# Substitutions in an antibody Fv against a bacterial DUF6922 domain-containing protein

Target, a DUF6922 domain-containing protein (residues written without a prefix): MKSKIPENIAPCFWSYNIEDIDLKKDKEMVITRILNYGSPERIKWLYSVYAEDDVKDVVLNPGRGKWFKKVLNFWETMLKIEIPKSKKEKAIFRLDPF

Starting Fv (heavy and light chains prefixed H: and L:, each numbered sequentially): VH: EVQLVESGGGLVQPGGSLRLSCAASEFTFSEIDMSWVRQAPGKGLEWVSVIFTNGSTHYADSVKGRFTISRDNSKNTLYLQMNSLRAEDTGVYYCARQRKFIFIYWGQGTLVTVSS VL: DIQMTQSPSSLSASVGDRVTITCQASQDIGPRVNWYQQKPGKAPKLLIFDVDELVTGVPSRFSASGSGTDFTFTISSLQPEDIATYYCHQFDFPIWTFGQGTRLEIK

The predicted pose of the binder on its target:
């Protein structure tokens, strides 16, 4: 790709080489990062790349330990979806993981 | 338990250089993002620089072009190379381990004094 | 850059008092606020992350809340060991900004 990630978006992928990110293959990671570390401008970019259904699918199946609690609650409300409680609890970041 | 020990602080003249070290123990250093945070005497905290596990770095505007953060994973050591030092760089420099940009563990700091 | 403005800059209170410190961001930062305690001569210590999540082992008299631009840190019943400077901290990667600090003293 597709390393057409804008300069103001690229910092959200601090642990990746930008040129290695494939917006189609890495959709789950990209959506997760932007929703957790986003700003209004970054969210606008995200919706220019992905459909709302793609975003909803990611939030409904949130990665283990990948989400700040308040962020996940916010997007659950804004997207008008309901995440099963056990999935939601597993997805929330903890400072002392295990 | 996690330990972070800074060293290399001291007195230096304006325009001089200094290299700080932070020895880390009790965790897999290569898998952890690290930052430097400083505090001028009697003042608040100021983030200085971060280095991520993939090697990418970022700096506060006040130090860009003068400071270089680096790490040596074989020695579990974080470094801060400070060049073209100014009086306003005076302060205690802390290394800090972070997870998701939360500074969880801090060293005790090393004092840098930039004075004629 | 995002500015974090703490109020008050210093505060004197009696043991047992309820203490409130506020932090205001120059723009909406969402729920990405942490609170640190720094005792004299010591390194900062994380107390609260993600707006209102207490770090394990932090006494329950500490709490925080807020959203958008306005955030509040509270000590419900001040203890002598709570004498310290308190900092709010936000991150909007790649920029991390601390408030200027609130020095808390006992009357």
């Amino acid at each position: 790709m597709k390393s057409k990630i804008p300069e103001n978006i690229a910092p959200c992928f601090w642990s990746y080489n930008i040129e290695d990110i494939d917006l189609k293959k890495d959709k789950e990671m990209v959506i997760t990062r932007i929703l957790n570390y986003g700003s209004p401008e970054r969210i606008k970019w995200l919706y220019s790349v992905y459909a709302e259904d793609d975003v909803k699918d990611v939030v409904l199946n949130p990665g283990r330990g990948k989400w700040f609690k308040k962020v996940l609650n916010f997007w659950e409300t804004m997207l008008k979806i309901e995440i099963p409680k056990s999935k939601k609890e597993k997805a929330i970041f903890r400072l002392d993981p295990f | 338990e996690v330990q972070l020990v800074e060293s290399g602080g001291g007195l230096v003249q304006p325009g001089g250089s200094l290299r700080l070290s932070c020895a880390a123990s009790e965790f897999t250093f290569s898998e952890i993002d690290m930052s430097w945070v400083r505090q001028a005497p009697g003042k608040g905290l100021e983030w200085v620089s971060v280095i991520f596990t993939n090697g990418s770095t970022h700096y506060a505007d006040s130090v860009k072009g003068r400071f270089t953060i680096s790490r040596d994973n074989s020695k579990n050591t974080l470094y801060l190379q400070m060049n073209s030092l100014r009086a306003e760089d005076t302060g205690v420099y802390y290394c800090a381990r972070q997870r998701k940009f939360i500074f969880i563990y801090w060293g005790q700091g090393t004092l840098v004094t930039v004075s004629s | 850059d995002i500015q974090m403005t703490q109020s008050p800059s210093s505060l004197s209170a009696s043991v047992g008092d309820r203490v409130t410190i506020t932090c205001q961001a120059s723009q909406d930062i969402g729920p990405r606020v942490n609170w640190y305690q720094q005792k004299p001569g010591k390194a900062p210590k994380l107390l609260i992350f993600d707006v209102d999540e207490l770090v394990t082992g932090v006494p329950s008299r500490f709490s925080a809340s807020g959203s958008g631009t306005d955030f509040t840190f509270t000590i419900s019943s001040l203890q002598p060991e709570d004498i310290a400077t308190y900092y709010c901290h936000q991150f909007d990667f790649p920029i991390w900004t601390f408030g200027q600090g609130t020095r808390l003293e006992i009357k």

All structures and binding outcomes here are predicted, and none has been measured.

## Trial 1

The calculation disfavors H:I102→A with L:R32→L relative to the starting design. Originally, H:I102 rests against F93 and L95, and L:R32 hydrogen-bonds to the G38 backbone. The variant cannot be placed reliably on the target, so loss of these contacts is only a plausible cause.

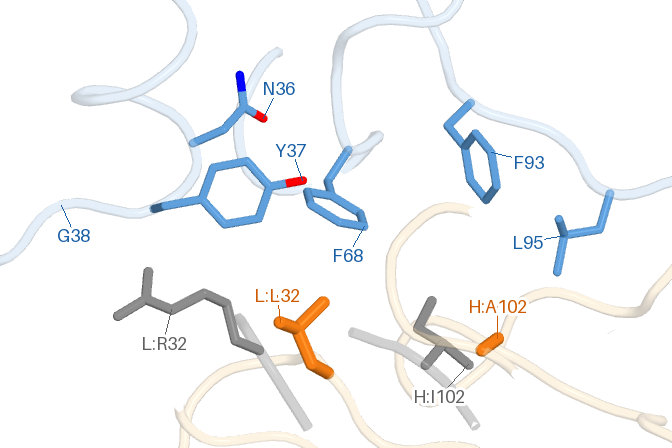
L:R32→L and H:I102→A near G38, F93 and L95, with old side chains in gray, new ones in orange and target residues in blue. Here and below, any dashes link polar atoms that lie close in one sampled model; the text goes by what most predictions agree on, which may be fewer bonds.

## Trial 2

H:N54→D, L:R32→D and L:D92→Y are together disfavored. The original residues respectively graze S15, bond to the G38 backbone and form a salt bridge with R42. Tyrosine cannot keep that bridge, but no dependable complex emerges to show which substitution matters.

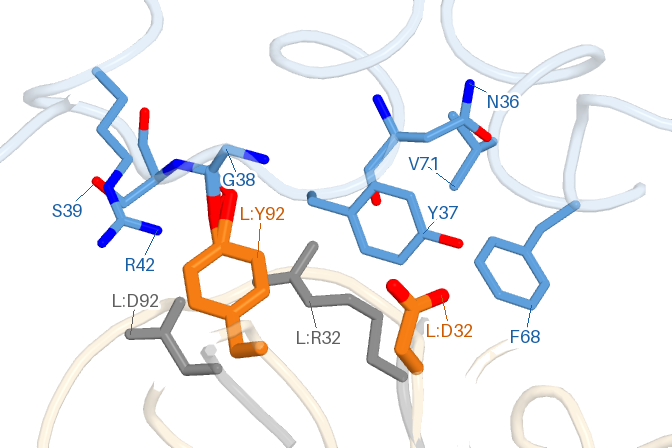
L:D92→Y and L:R32→D beside Y37, G38 and R42.

## Trial 3

Combining H:F52→M, L:D50→S and L:F93→G makes little difference, and the starting design is retained. Methionine preserves the contact with W14, serine only brushes F68 and K70 and drops the bond to the K69 backbone, and glycine gives up P11 and W14. These losses appear tolerable, or are offset by a new hydrogen bond from L:R32 to the N36 backbone.

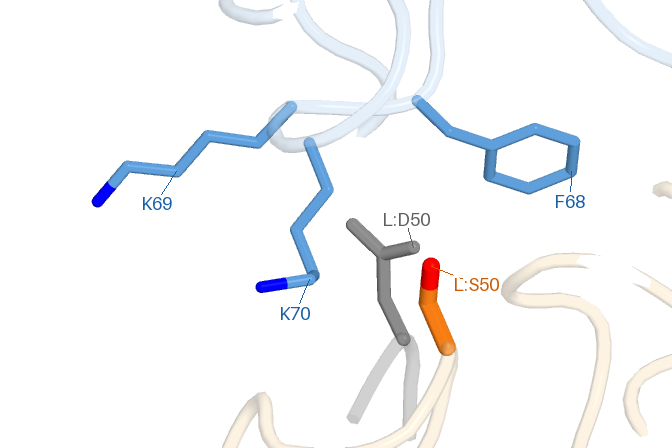
L:D50→S beside F68, K69 and K70.

## Trial 4

L:F49→L with L:D52→T is disfavored by the calculation. L:F49, a framework residue, lies against L95, while L:D52 forms a salt bridge with K70. Removing the ring or the charge could be responsible, but the variant's position is too uncertain to tell.

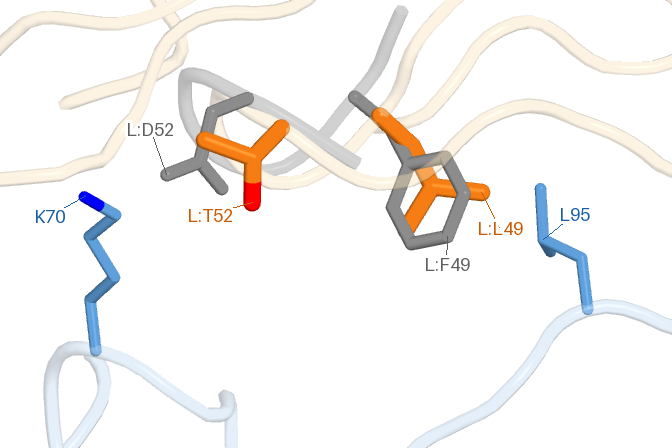
L:F49→L and L:D52→T near L95 and K70.

## Trial 5

The calculation favors H:F101→V with L:P31→F, and this becomes the best design so far. In CDR-L1, phenylalanine keeps proline's contacts with K70 and V71 and extends to F74. In CDR-H3, valine holds W14 but no longer reaches Y37. The added aromatic contact may outweigh that loss, although the substitutions are not tested separately.

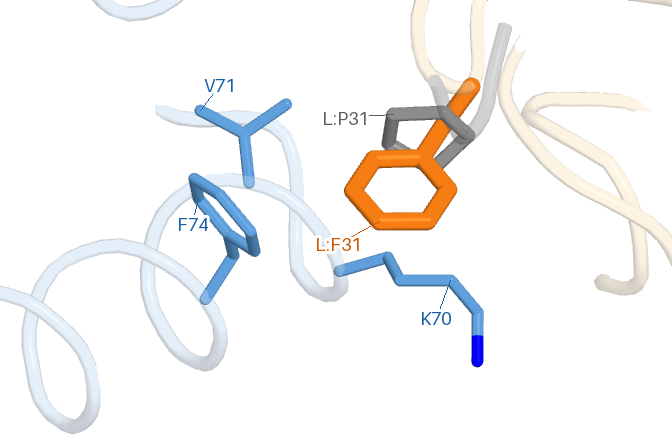
L:P31→F beside K70, V71 and F74.

## Trial 6

L:R32→L with L:E53→Y comes out about level with the best design so far and is not kept. Leucine trades the G38 backbone bond for contact with F68 and removes a positive charge near R42. Tyrosine hydrogen-bonds to R94, where glutamate only skimmed K69. Losses elsewhere, including L:F91 against F68, may cancel these gains.

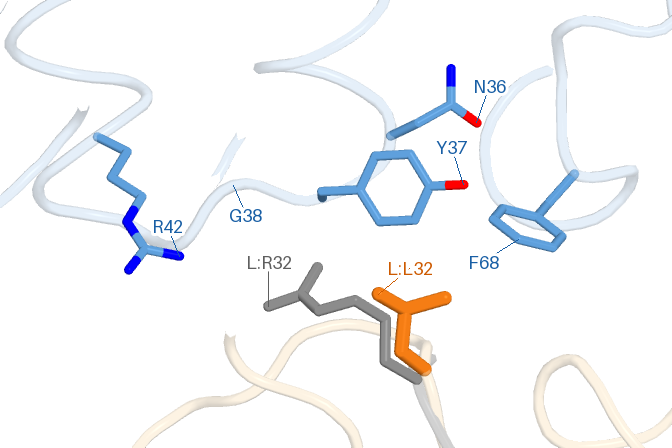
L:R32→L among Y37, G38, R42 and F68.

## Trial 7

The pair H:H58→V and L:P94→Y is disfavored. Valine loses a marginal contact with W14, while tyrosine keeps P11 and adds W14. The hydrogen bond from H:S56 to the W14 backbone disappears, but others form elsewhere, so the contacts do not clearly explain the result.

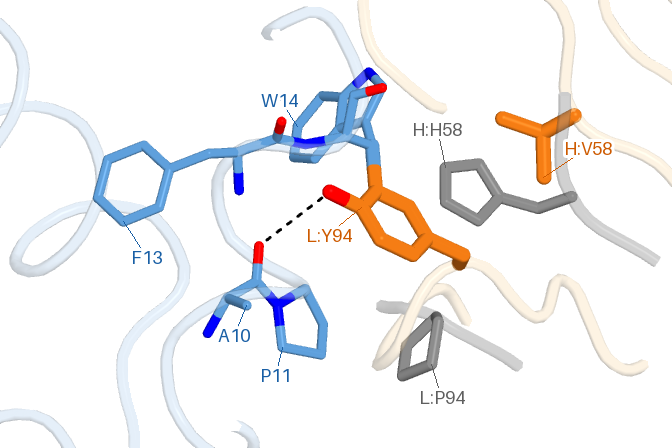
L:P94→Y and H:H58→V near P11 and W14.

## Trial 8

H:V101→L is strongly favored by the calculation and is carried forward. Valine touches only W14, whereas the longer leucine spans W14 and Y37. Its neighbors also engage: H:K100 gains a backbone hydrogen bond to Y37, and H:I102 meets F68. Leucine probably fits between the target's aromatic rings in a way that seats CDR-H3 better.

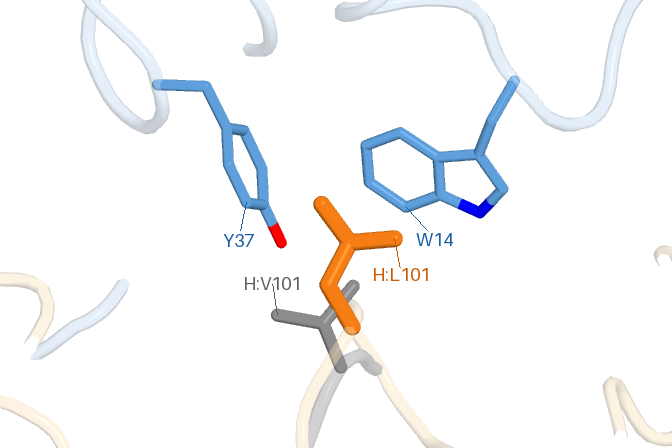
H:V101→L beside W14 and Y37.

## Trial 9

Together, H:R99→E, L:G30→F and L:D92→H are favored, and all three are kept. H:E99 still rests on F93 despite the charge reversal. L:F30 reaches V71 and F74, where glycine had no lasting contact. Histidine exchanges the R42 salt bridge for light contact with Y37, G38, S39 and R42. New hydrophobic packing is a likely contributor, though its share is not isolated.

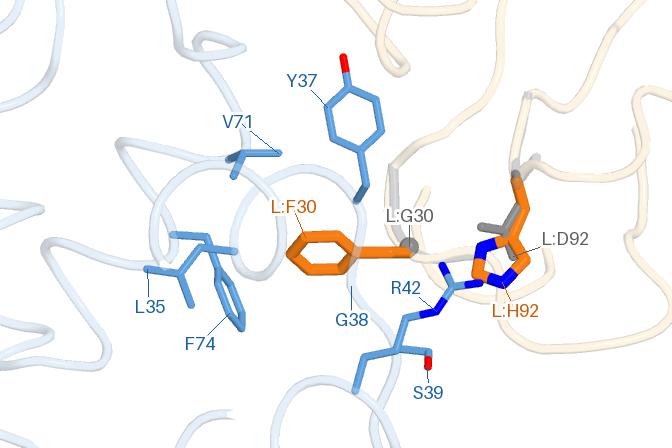
L:D92→H and L:G30→F near Y37, R42, V71 and F74.

## Trial 10

The calculation disfavors L:F93→D. In CDR-L3, phenylalanine covers P11 and W14 and makes a backbone hydrogen bond to R42. Aspartate replaces these with a salt bridge to R42, while L:F31 loses V71 and F74. In this setting, the charge pair apparently fails to repay the lost packing.

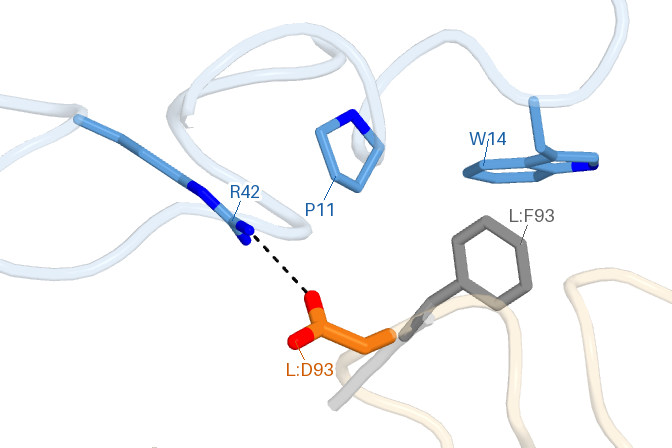
L:F93→D beside P11, W14 and R42.

## Trial 11

H:L101→Y with H:I102→V is strongly disfavored. Tyrosine retains W14 and Y37 and adds F68, while valine contacts L95 instead of F68. The backbone bond from H:K100 to Y37 is lost, as is the packing of H:E99 on F93 and L:F31 on F74. The bulkier ring may displace CDR-H3, though the shorter valine could also contribute.

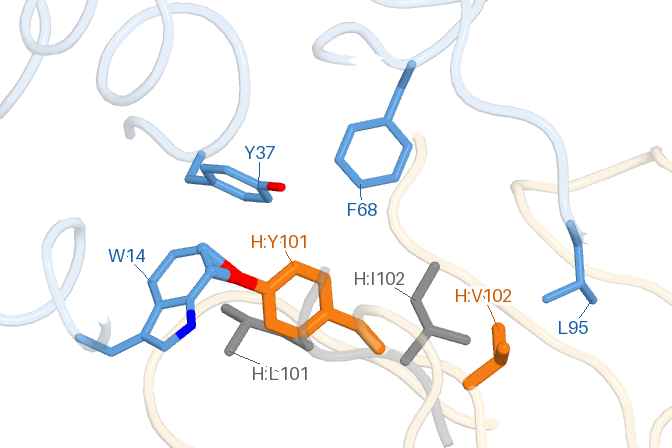
H:L101→Y and H:I102→V among W14, Y37, F68 and L95.

## Trial 12

On its own, L:R32→N is favored and joins the best design so far. Asparagine keeps the N36 backbone bond and the Y37 contact but gives up the bond to G38. Nearby, L:F30 gains N36 and G38, and L:D28 meets P40. A compact, neutral amide seems to let CDR-L1 settle closer while still hydrogen-bonding.

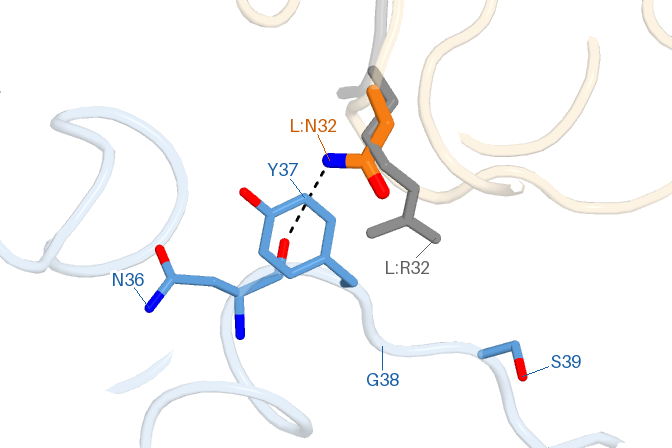
L:R32→N beside N36, Y37 and G38.

## Trial 13

The combination of H:N54→F, L:F30→R and L:F93→D is strongly disfavored. H:F54 loses asparagine's hydrogen bond and packing with S15. L:R30 keeps only a bond to the G38 backbone, where phenylalanine nestled among N36, G38, V71, F74 and W75. L:D93 gains P11 and a salt bridge with R42, which probably cannot compensate for vacating those sites.

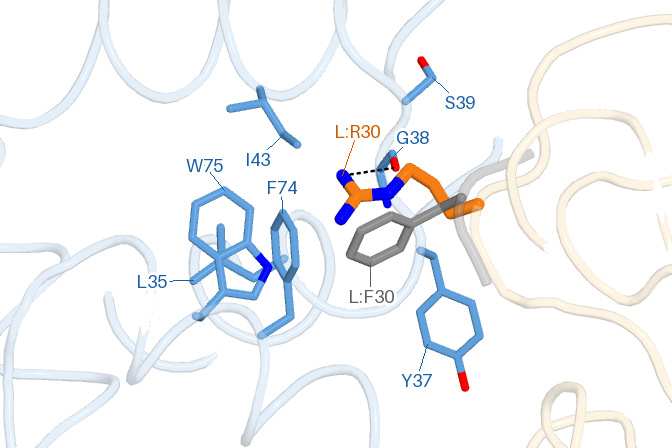
L:F30→R near G38, F74 and W75.

## Trial 14

H:F52→Y is neither favored nor disfavored, so phenylalanine stays. Either ring at this CDR-H2 position lies against W14, suggesting that the hydroxyl adds little.

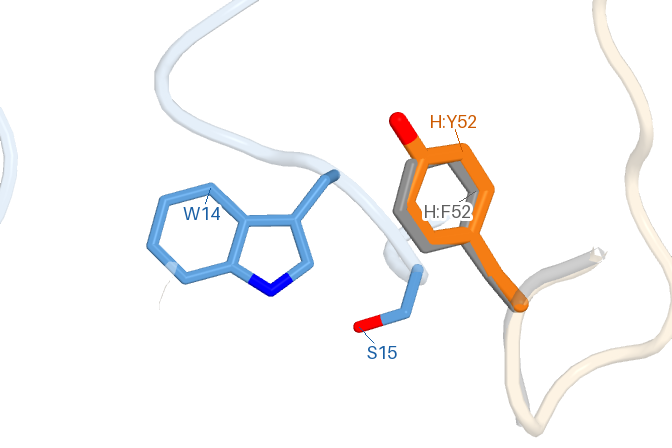
H:F52→Y beside W14 and S15.

## Trial 15

H:Y105→V leaves the prediction essentially unchanged and is not adopted. Tyrosine only grazes D96 and valine makes no persistent contact, consistent with a peripheral position.

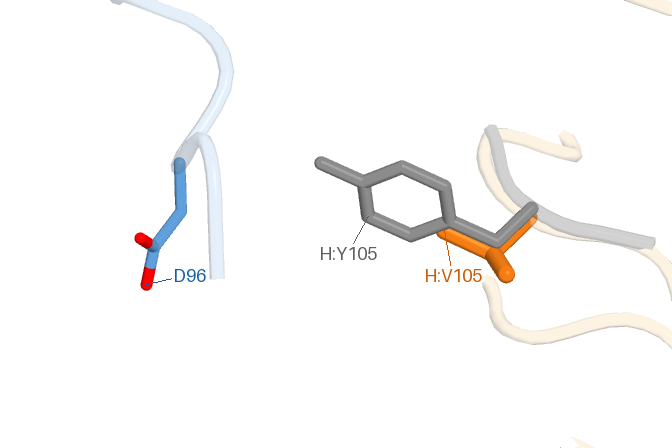
H:Y105→V near D96.

## Trial 16

L:F93→D with L:W96→R is favored by the calculation, and both are kept. L:F93 by now only brushes R42, and aspartate lightly touches P11 and R42. Neither L:W96 nor L:R96 steadily contacts the target, so these contacts do not explain the gain. Phenylalanine has less packing to lose than in trial 10, which may make its replacement cheaper.

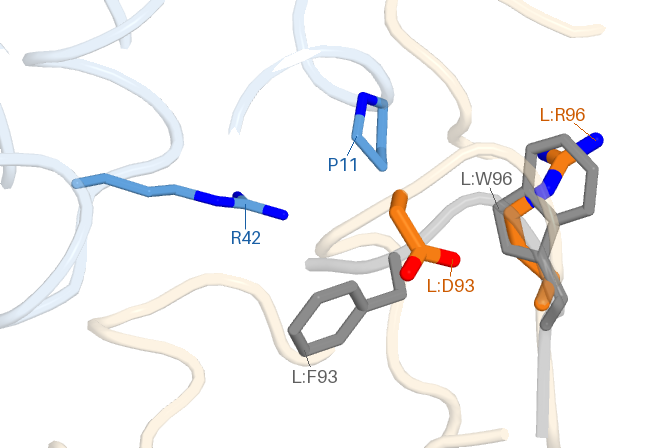
L:F93→D and L:W96→R shown with P11 and R42.

## Final design

Trial 16 gives the best design overall, strongly favored over the start and with a confidently predicted interface. It carries H:R99→E, H:F101→L, L:G30→F, L:P31→F, L:R32→N, L:D92→H, L:F93→D and L:W96→R.

Final sequence: VH: EVQLVESGGGLVQPGGSLRLSCAASEFTFSEIDMSWVRQAPGKGLEWVSVIFTNGSTHYADSVKGRFTISRDNSKNTLYLQMNSLRAEDTGVYYCARQEKLIFIYWGQGTLVTVSS VL: DIQMTQSPSSLSASVGDRVTITCQASQDIFFNVNWYQQKPGKAPKLLIFDVDELVTGVPSRFSASGSGTDFTFTISSLQPEDIATYYCHQFHDPIRTFGQGTRLEIK

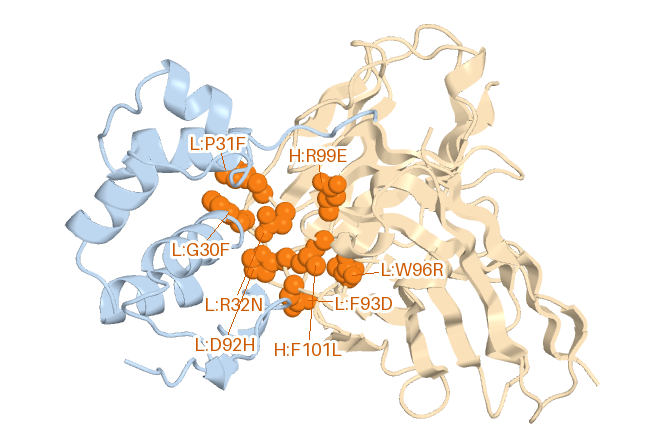
The final complex, with the target in pale blue, the binder in pale orange and side chains that differ from the start as orange spheres.

## What the predictions favor

The predictions favor hydrophobic coverage of the target's aromatic residues, supported by hydrogen bonds to its backbone. The clearest preferences come from single substitutions: leucine over valine at H:101, beside W14, and the small, polar asparagine over arginine at L:32, beside N36 and Y37. Phenylalanines at L:30 and L:31 cover V71 and F74, although each arrives alongside other substitutions.

Around this core, the modelled interface uses H:K100, H:I102 and L:F91 against F68, L:F49 against L95, a nonpolar or aromatic side chain at H:52 against W14, and the H:N54 amide at S15. Acidic L:D52 and L:E53 pair with K70 and R94, and L:H92 hydrogen-bonds to R42.

Changes to avoid, on the evidence of combined substitutions, include tyrosine at H:101, smaller residues at H:102, arginine at L:30, and removal of the L:F49 ring together with the L:D52 charge. The calculation also disfavors buying a salt bridge to R42 at the cost of established packing.